The target is translation initiation factor IF-1: MAKEDVIEFSGTVTELLPNAMFRVKLDNDHEILAHTSGKMRKNRIRVLAGDRVNVEMTPYDLTKGRITFRYK

The starting minibinder is: HRPVEVHIAFPEKYRPYADERIDDFVEEVRRALSRGEDIEPVFRKYRAKPLSITRARLSNGDRVVILFVRMRNRRGRLVIFAFSFIIKN

Modelled complex:
């Protein structure tokens, strides 16, 4: 799988969920469940409700995403 | 005509309102994409509002259209949902 088979969206974290999952409302009003990227976890970047984030999603499952960046 | 693969996502609160009118809309969009035709007439026919349209090309050459849509179902209930259409090369 090529790394470019993901599509980026921006959104806001609305809820912290069990098992290090997050509910994210995208700027287009779609809601997804997301987890933080391995890089973010390695760098110990905390994500809180209200944070603006970038997420990566695949076209094959629009219900889940991966948080790759937190806006400061 | 190009084969078009479809993946649908309904937010939990809108899933109960998915019905055959939504299915018909999706199929008409799929057919338009398969034929390389404009999808705006399909949105107009079903009075569907695009919240966003994203286009991309996958590494294997397939094209993707991702649509986030607001429309009413057969009973007049508002439904918001997302579709990805993968147009096979």
């Amino acid at each position: 799988m090529a790394k470019e088979d993901v599509i980026e969206f921006s959104g806001t974290v609305t809820e912290l969920l069990p098992n290090a999952m997050f509910r994210v409302k995208l700027d287009n009003d779609h809601e997804i469940l997301a987890h933080t990227s391995g890089k973010m976890r390695k760098n110990r970047i905390r994500v809180l409700a209200g944070d603006r984030v970038n997420v990566e999603m695949t076209p094959y499952d629009l219900t889940k995403g991966r948080i790759t960046f937190r806006y400061k | 005509h190009r084969p078009v693969e479809v993946h649908i996502a309904f937010p939990e609160k809108y899933r109960p309102y998915a019905d055959e009118r939504i299915d018909d809309f999706v199929e008409e969009v799929r057919r338009a994409l398969s034929r390389g035709e404009d999808i705006e007439p399909v949105f107009r026919k079903y009075r569907a509002k695009p919240l966003s349209i994203t286009r991309a090309r996958l590494s294997n050459g397939d094209r993707v259209v991702i649509l986030f849509v607001r429309m009413r179902n057969r009973r007049g209930r508002l439904v918001i949902f997302a579709f990805s259409f993968i147009i096979k090369n």

Every structure and outcome here is a computational prediction, and none comes from an assay.

Binder L58 rests against target D5 and P59, binder F68 against target F9, N28 and H30, and binder A82 against that same H30. Would a mutant with L58Y, F68T and A82Y bind better or worse than the start, our first reference? Worse, by prediction. It cannot be placed reliably on the target, so its new contacts are unknown. Losing the broad F68 ring may hurt, but either new tyrosine could also crowd the interface.

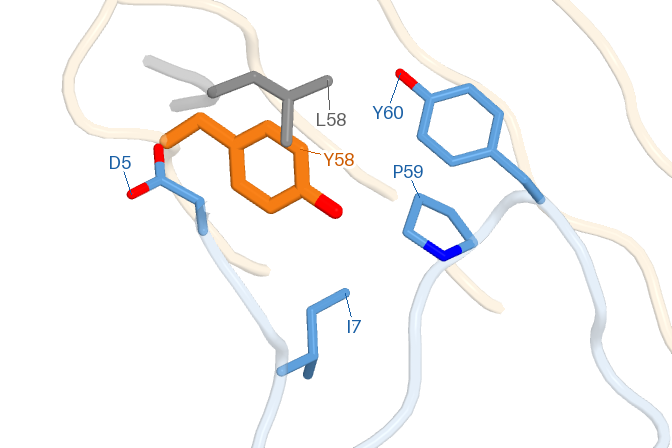
L58Y, with the old side chain in gray, the new one in orange, and target D5, I7, P59 and Y60 in blue. In every panel, a dashed line is a polar contact in that particular model; the text goes by what most predictions agree on, which may be fewer bonds.

Which direction does binding move with A9W, P11F and T54Y? Binder A9 meets target L62 and T63, binder P11 meets target H30, and binder T54 only grazes target I7 and F9. Predicted binding moves downward, and the bound arrangement is uncertain. Three large aromatics may need more room than this surface offers, though none can be blamed alone.

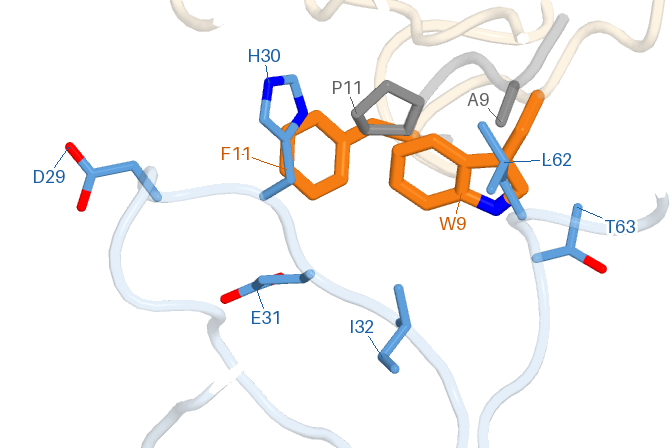
A9W and P11F, with target H30, E31, L62 and T63 among the residues shown.

Binder I86, on the fourth strand, leans on target Y60. Does I86V strengthen or weaken the complex? The model says it does neither. Valine still reaches Y60, so the extra carbon of isoleucine seems dispensable. The reference keeps I86.

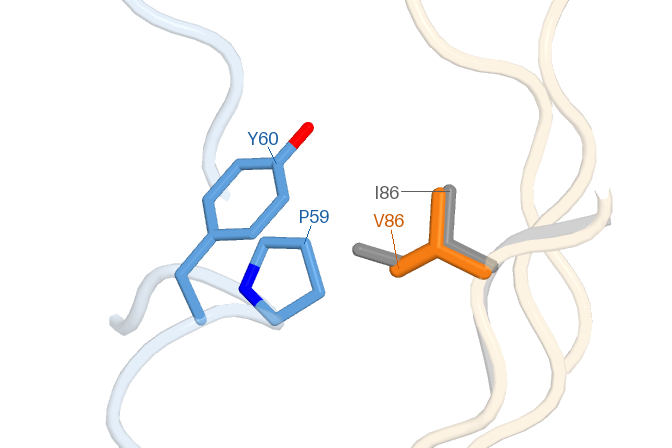
I86V beside target P59 and Y60.

Would a mutant combining L58F, A82S and F83P bind better or worse? Binder L58 contacts target D5 and P59, binder A82 contacts target H30, and binder F83 hardly reaches target L62. It is predicted to bind far worse, with no dependable placement. Proline lacks the backbone NH that helps strands pair and may disrupt the fourth strand, but its effect cannot be separated from the other two swaps.

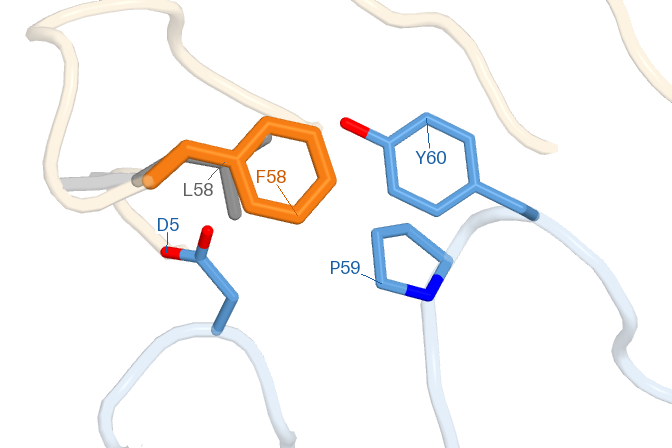
L58F laid onto the reference's pose, with target D5, P59 and Y60.

Binder S84, also on the fourth strand, hydrogen-bonds to the backbone of target P59 and nestles against P59 and target L62. Which way does binding move with S84K? Steeply downward, in the prediction. No trustworthy complex emerges. A long, charged lysine probably fits poorly where a short hydroxyl reaches the backbone between two nonpolar side chains.

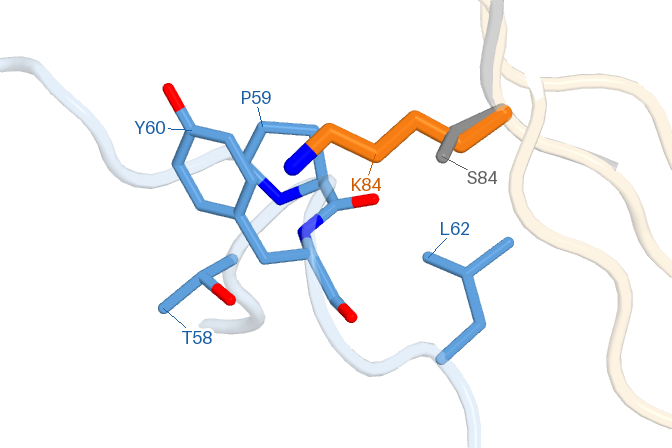
S84K laid onto the reference's pose, with target T58, P59, Y60 and L62.

Does L58P, replacing only the second-strand leucine that lies against target D5 and P59, strengthen or weaken the complex? It weakens the modelled complex and leaves the binder's position in doubt. Proline may both give up the leucine's reach and distort the strand just before binder S59, which hydrogen-bonds to target D5.

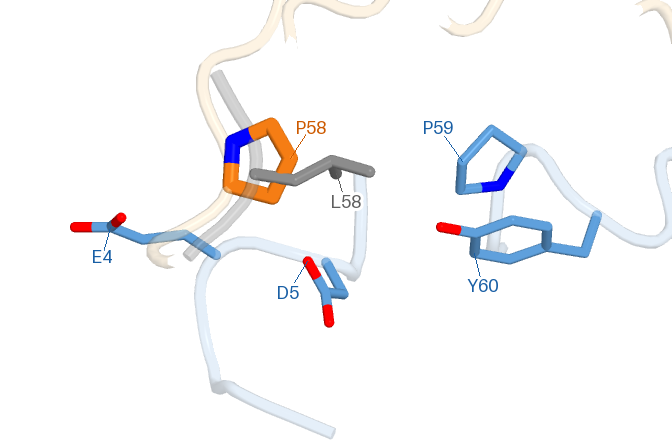
L58P near target E4, D5, P59 and Y60.

Return to binder S84, tucked against target P59 and L62 and bonded to the P59 backbone. Would the S84Y mutant bind better or worse? Worse than the reference, as computed, and with no settled geometry. Tyrosine has a hydroxyl too, but holds it much farther out. Together with lysine, it suggests that this site needs a small residue.

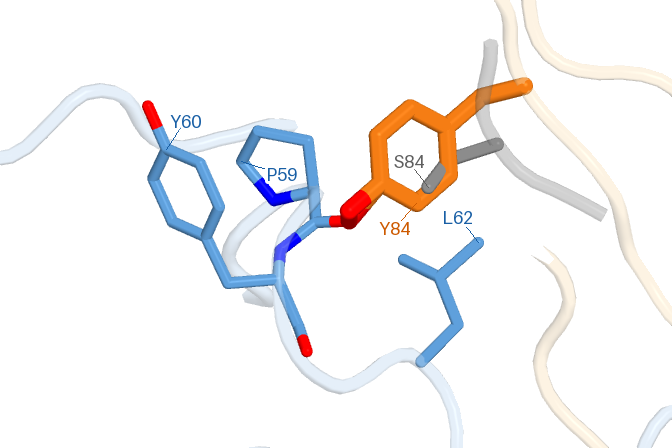
S84Y with target P59, Y60 and L62.

Where does binding go with A82V, at the alanine that touches target H30? Nowhere; the prediction stays flat. Valine contacts both H30 and target L62, and binder I86 picks up target P59, while binder I66 lets go of L62. The gains and the loss may cancel, and the reference keeps alanine.

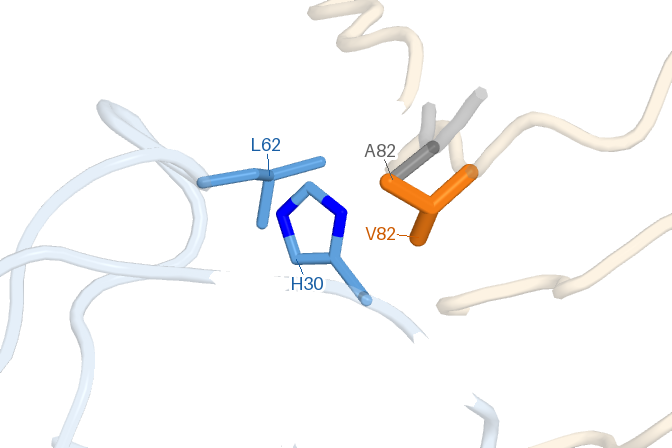
A82V with target H30 and L62.

Binder L58, recall, sits against target P59 and the acidic D5. Does L58R strengthen or weaken the complex? It is expected to weaken it. The placement is too uncertain to show any salt bridge, so a nearby opposite charge is no guarantee of a gain. Every mutant so far that replaces this leucine falls behind, which hints that its size and nonpolar shape suit the site.

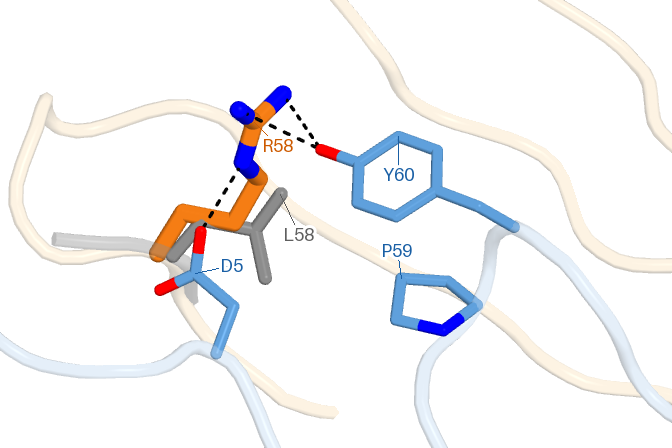
L58R near target D5, P59 and Y60.

Binder F83, on the fourth strand, makes only glancing contact with target L62. Would the F83A mutant bind better or worse? Far better, by prediction, and it becomes the reference. Alanine is just as marginal a partner for L62, so the contacts here do not explain the gain. Perhaps removing the ring lets the binder's sheet settle into a more suitable shape.

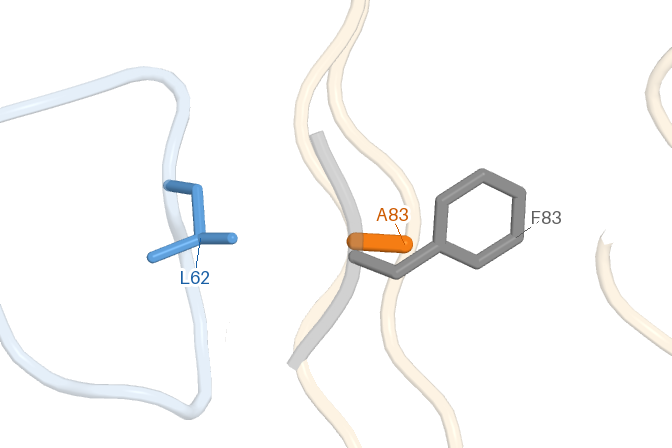
F83A with target L62.

Which direction does binding take with H7Y, I80E and A83L? Binder H7 lies against target Y60 and hydrogen-bonds to its backbone, while binder I80 and A83 skim target D29 and L62, respectively. Computed binding goes downward. Tyrosine keeps the Y60 contact without the hydrogen bond, and the other two positions remain peripheral. Binder L58, I66 and F68 gain contacts with target P59, F9 and L26, respectively, but binder P11 loses target E31, and binder E12 loses the salt bridge it makes to target R23 in the reference. Those losses, or renewed bulk at position 83, may be responsible.

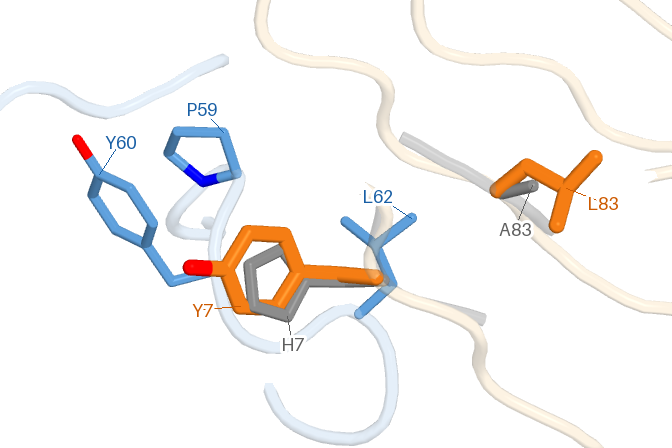
H7Y and A83L with target P59, Y60 and L62.

Do H7F, K13A and T54V together strengthen or weaken the complex? Binder H7 has its contact and hydrogen bond with target Y60, binder K13 in the first helix brushes target E31, and binder T54 brushes target I7 and F9. The swaps strengthen the predicted complex, and all three enter the reference. Phenylalanine lies against Y60 without the hydrogen bond, alanine has no lasting target contact, and valine now sits firmly against F9. Better nonpolar contact with the two target rings is a plausible reason, though no single swap can take the credit.

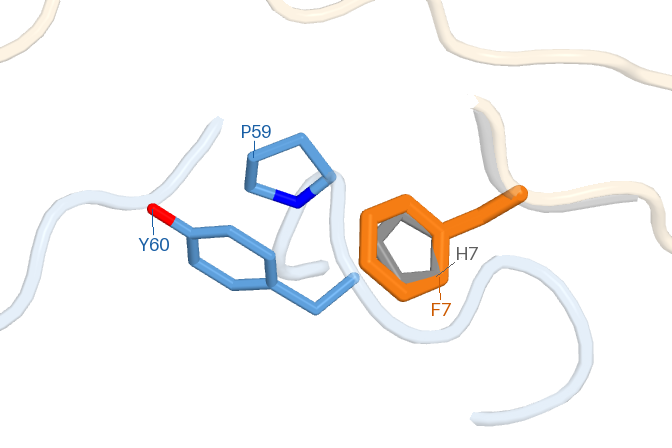
H7F beside target P59 and Y60.

Binder S52, on the second strand, hydrogen-bonds to target N28. Would the S52Q mutant bind better or worse? Better, according to the model, so Q52 is carried forward. Glutamine keeps a hydrogen bond to N28 and also rests against it. The longer side chain probably adds contact surface while still satisfying a polar partner.

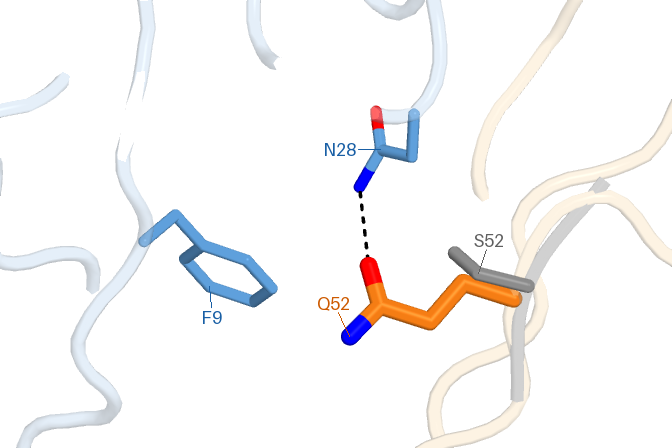
S52Q with target F9 and N28.

Which way does binding move with F81D, at a fourth-strand residue that only just reaches target H30? Downward, the prediction says. Aspartate finds no stable partner on the target, and although binder V54 gains target I7, the salt bridge from binder E12 to target R23 disappears. The phenylalanine may support the binder's own fold, which a charge in its place could disturb.

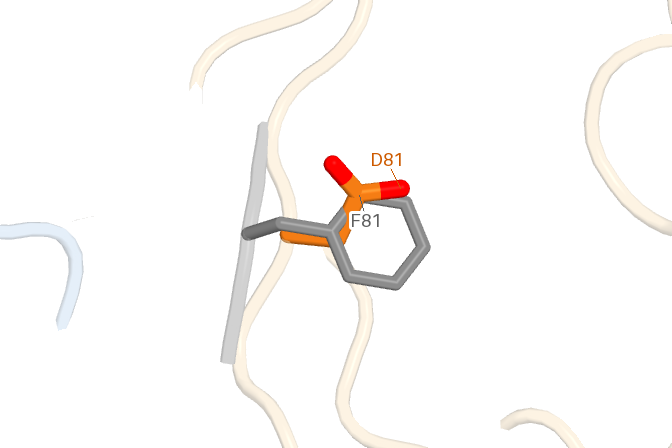
F81D, with no target residue close enough to be drawn.

Binder F7 contacts target Y60, binder E12 pairs with target R23, and binder V54 contacts target F9. Does combining F7S, E12L and V54L strengthen or weaken the complex? It weakens it, as modelled. Serine trades the ring contact for a hydrogen bond to the Y60 backbone, and binder L12 merely grazes target R23 and E31. Binder L54 still meets F9, and binder L58 gains target P59. Losing the ring or the salt bridge could explain the decline, but neither is tested alone.

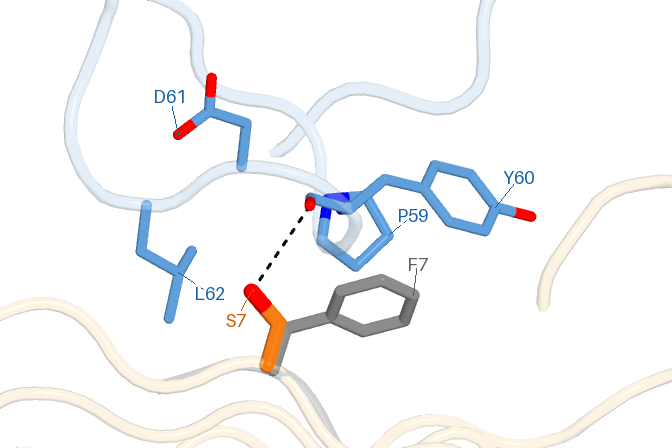
F7S with target P59, Y60, D61 and L62.

Would the F7Y mutant, which adds a hydroxyl to the binder ring lying against target Y60, bind better or worse? Neither; predicted binding is about the same, and F7 stays. Tyrosine makes the same contact, so the hydroxyl seems to matter little. This also suggests that tyrosine was not the main trouble when H7Y came with I80E and A83L.

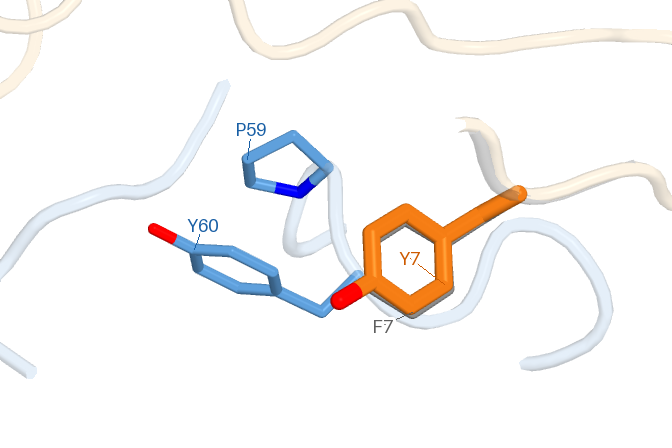
F7Y beside target P59 and Y60.

The best design overall carries H7F, K13A, S52Q, T54V and F83A, and is predicted to bind far better than the start, with a confidently modelled interface: HRPVEVFIAFPEAYRPYADERIDDFVEEVRRALSRGEDIEPVFRKYRAKPLQIVRARLSNGDRVVILFVRMRNRRGRLVIFAASFIIKN

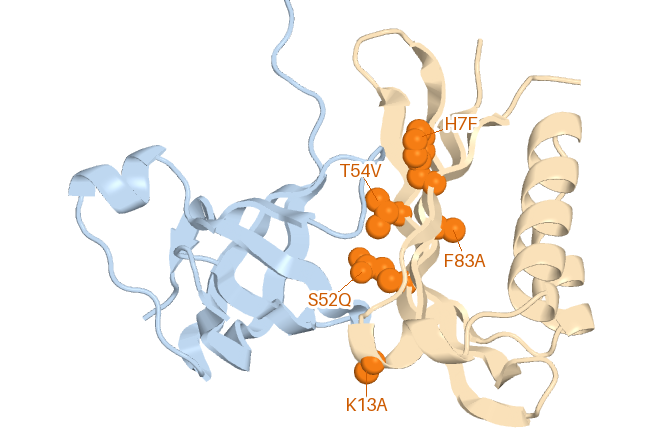
The whole final complex, with the target in pale blue, the binder in pale orange and the side chains that differ from the start as orange spheres.

So what does this target want from a binder? The predictions favor a largely nonpolar sheet face. An aromatic at binder position 7 and isoleucine or valine at 86 meet target Y60. Binder V54 and F68 cover target F9, with F68 also reaching target N28 and H30, and binder I66 meets target I7 and L62. Compact residues at binder positions 9, 11 and 82 fit around target H30, L62 and T63, and leucine is preferred at binder position 58, beside target D5.

They also favor polar groups of suitable length: binder S84 for the backbone of target P59, binder Q52 for target N28, binder S59 for target D5, and binder E12 for target R23, although the last two are never varied alone. Positions with little target contact matter too, with alanine strongly favored over phenylalanine at binder position 83, and phenylalanine over aspartate at 81. On the binder, the predictions argue against long or bulky residues at 84, arginine or proline at 58 and, less certainly, proline or bulk at 83 and several large aromatics added at once.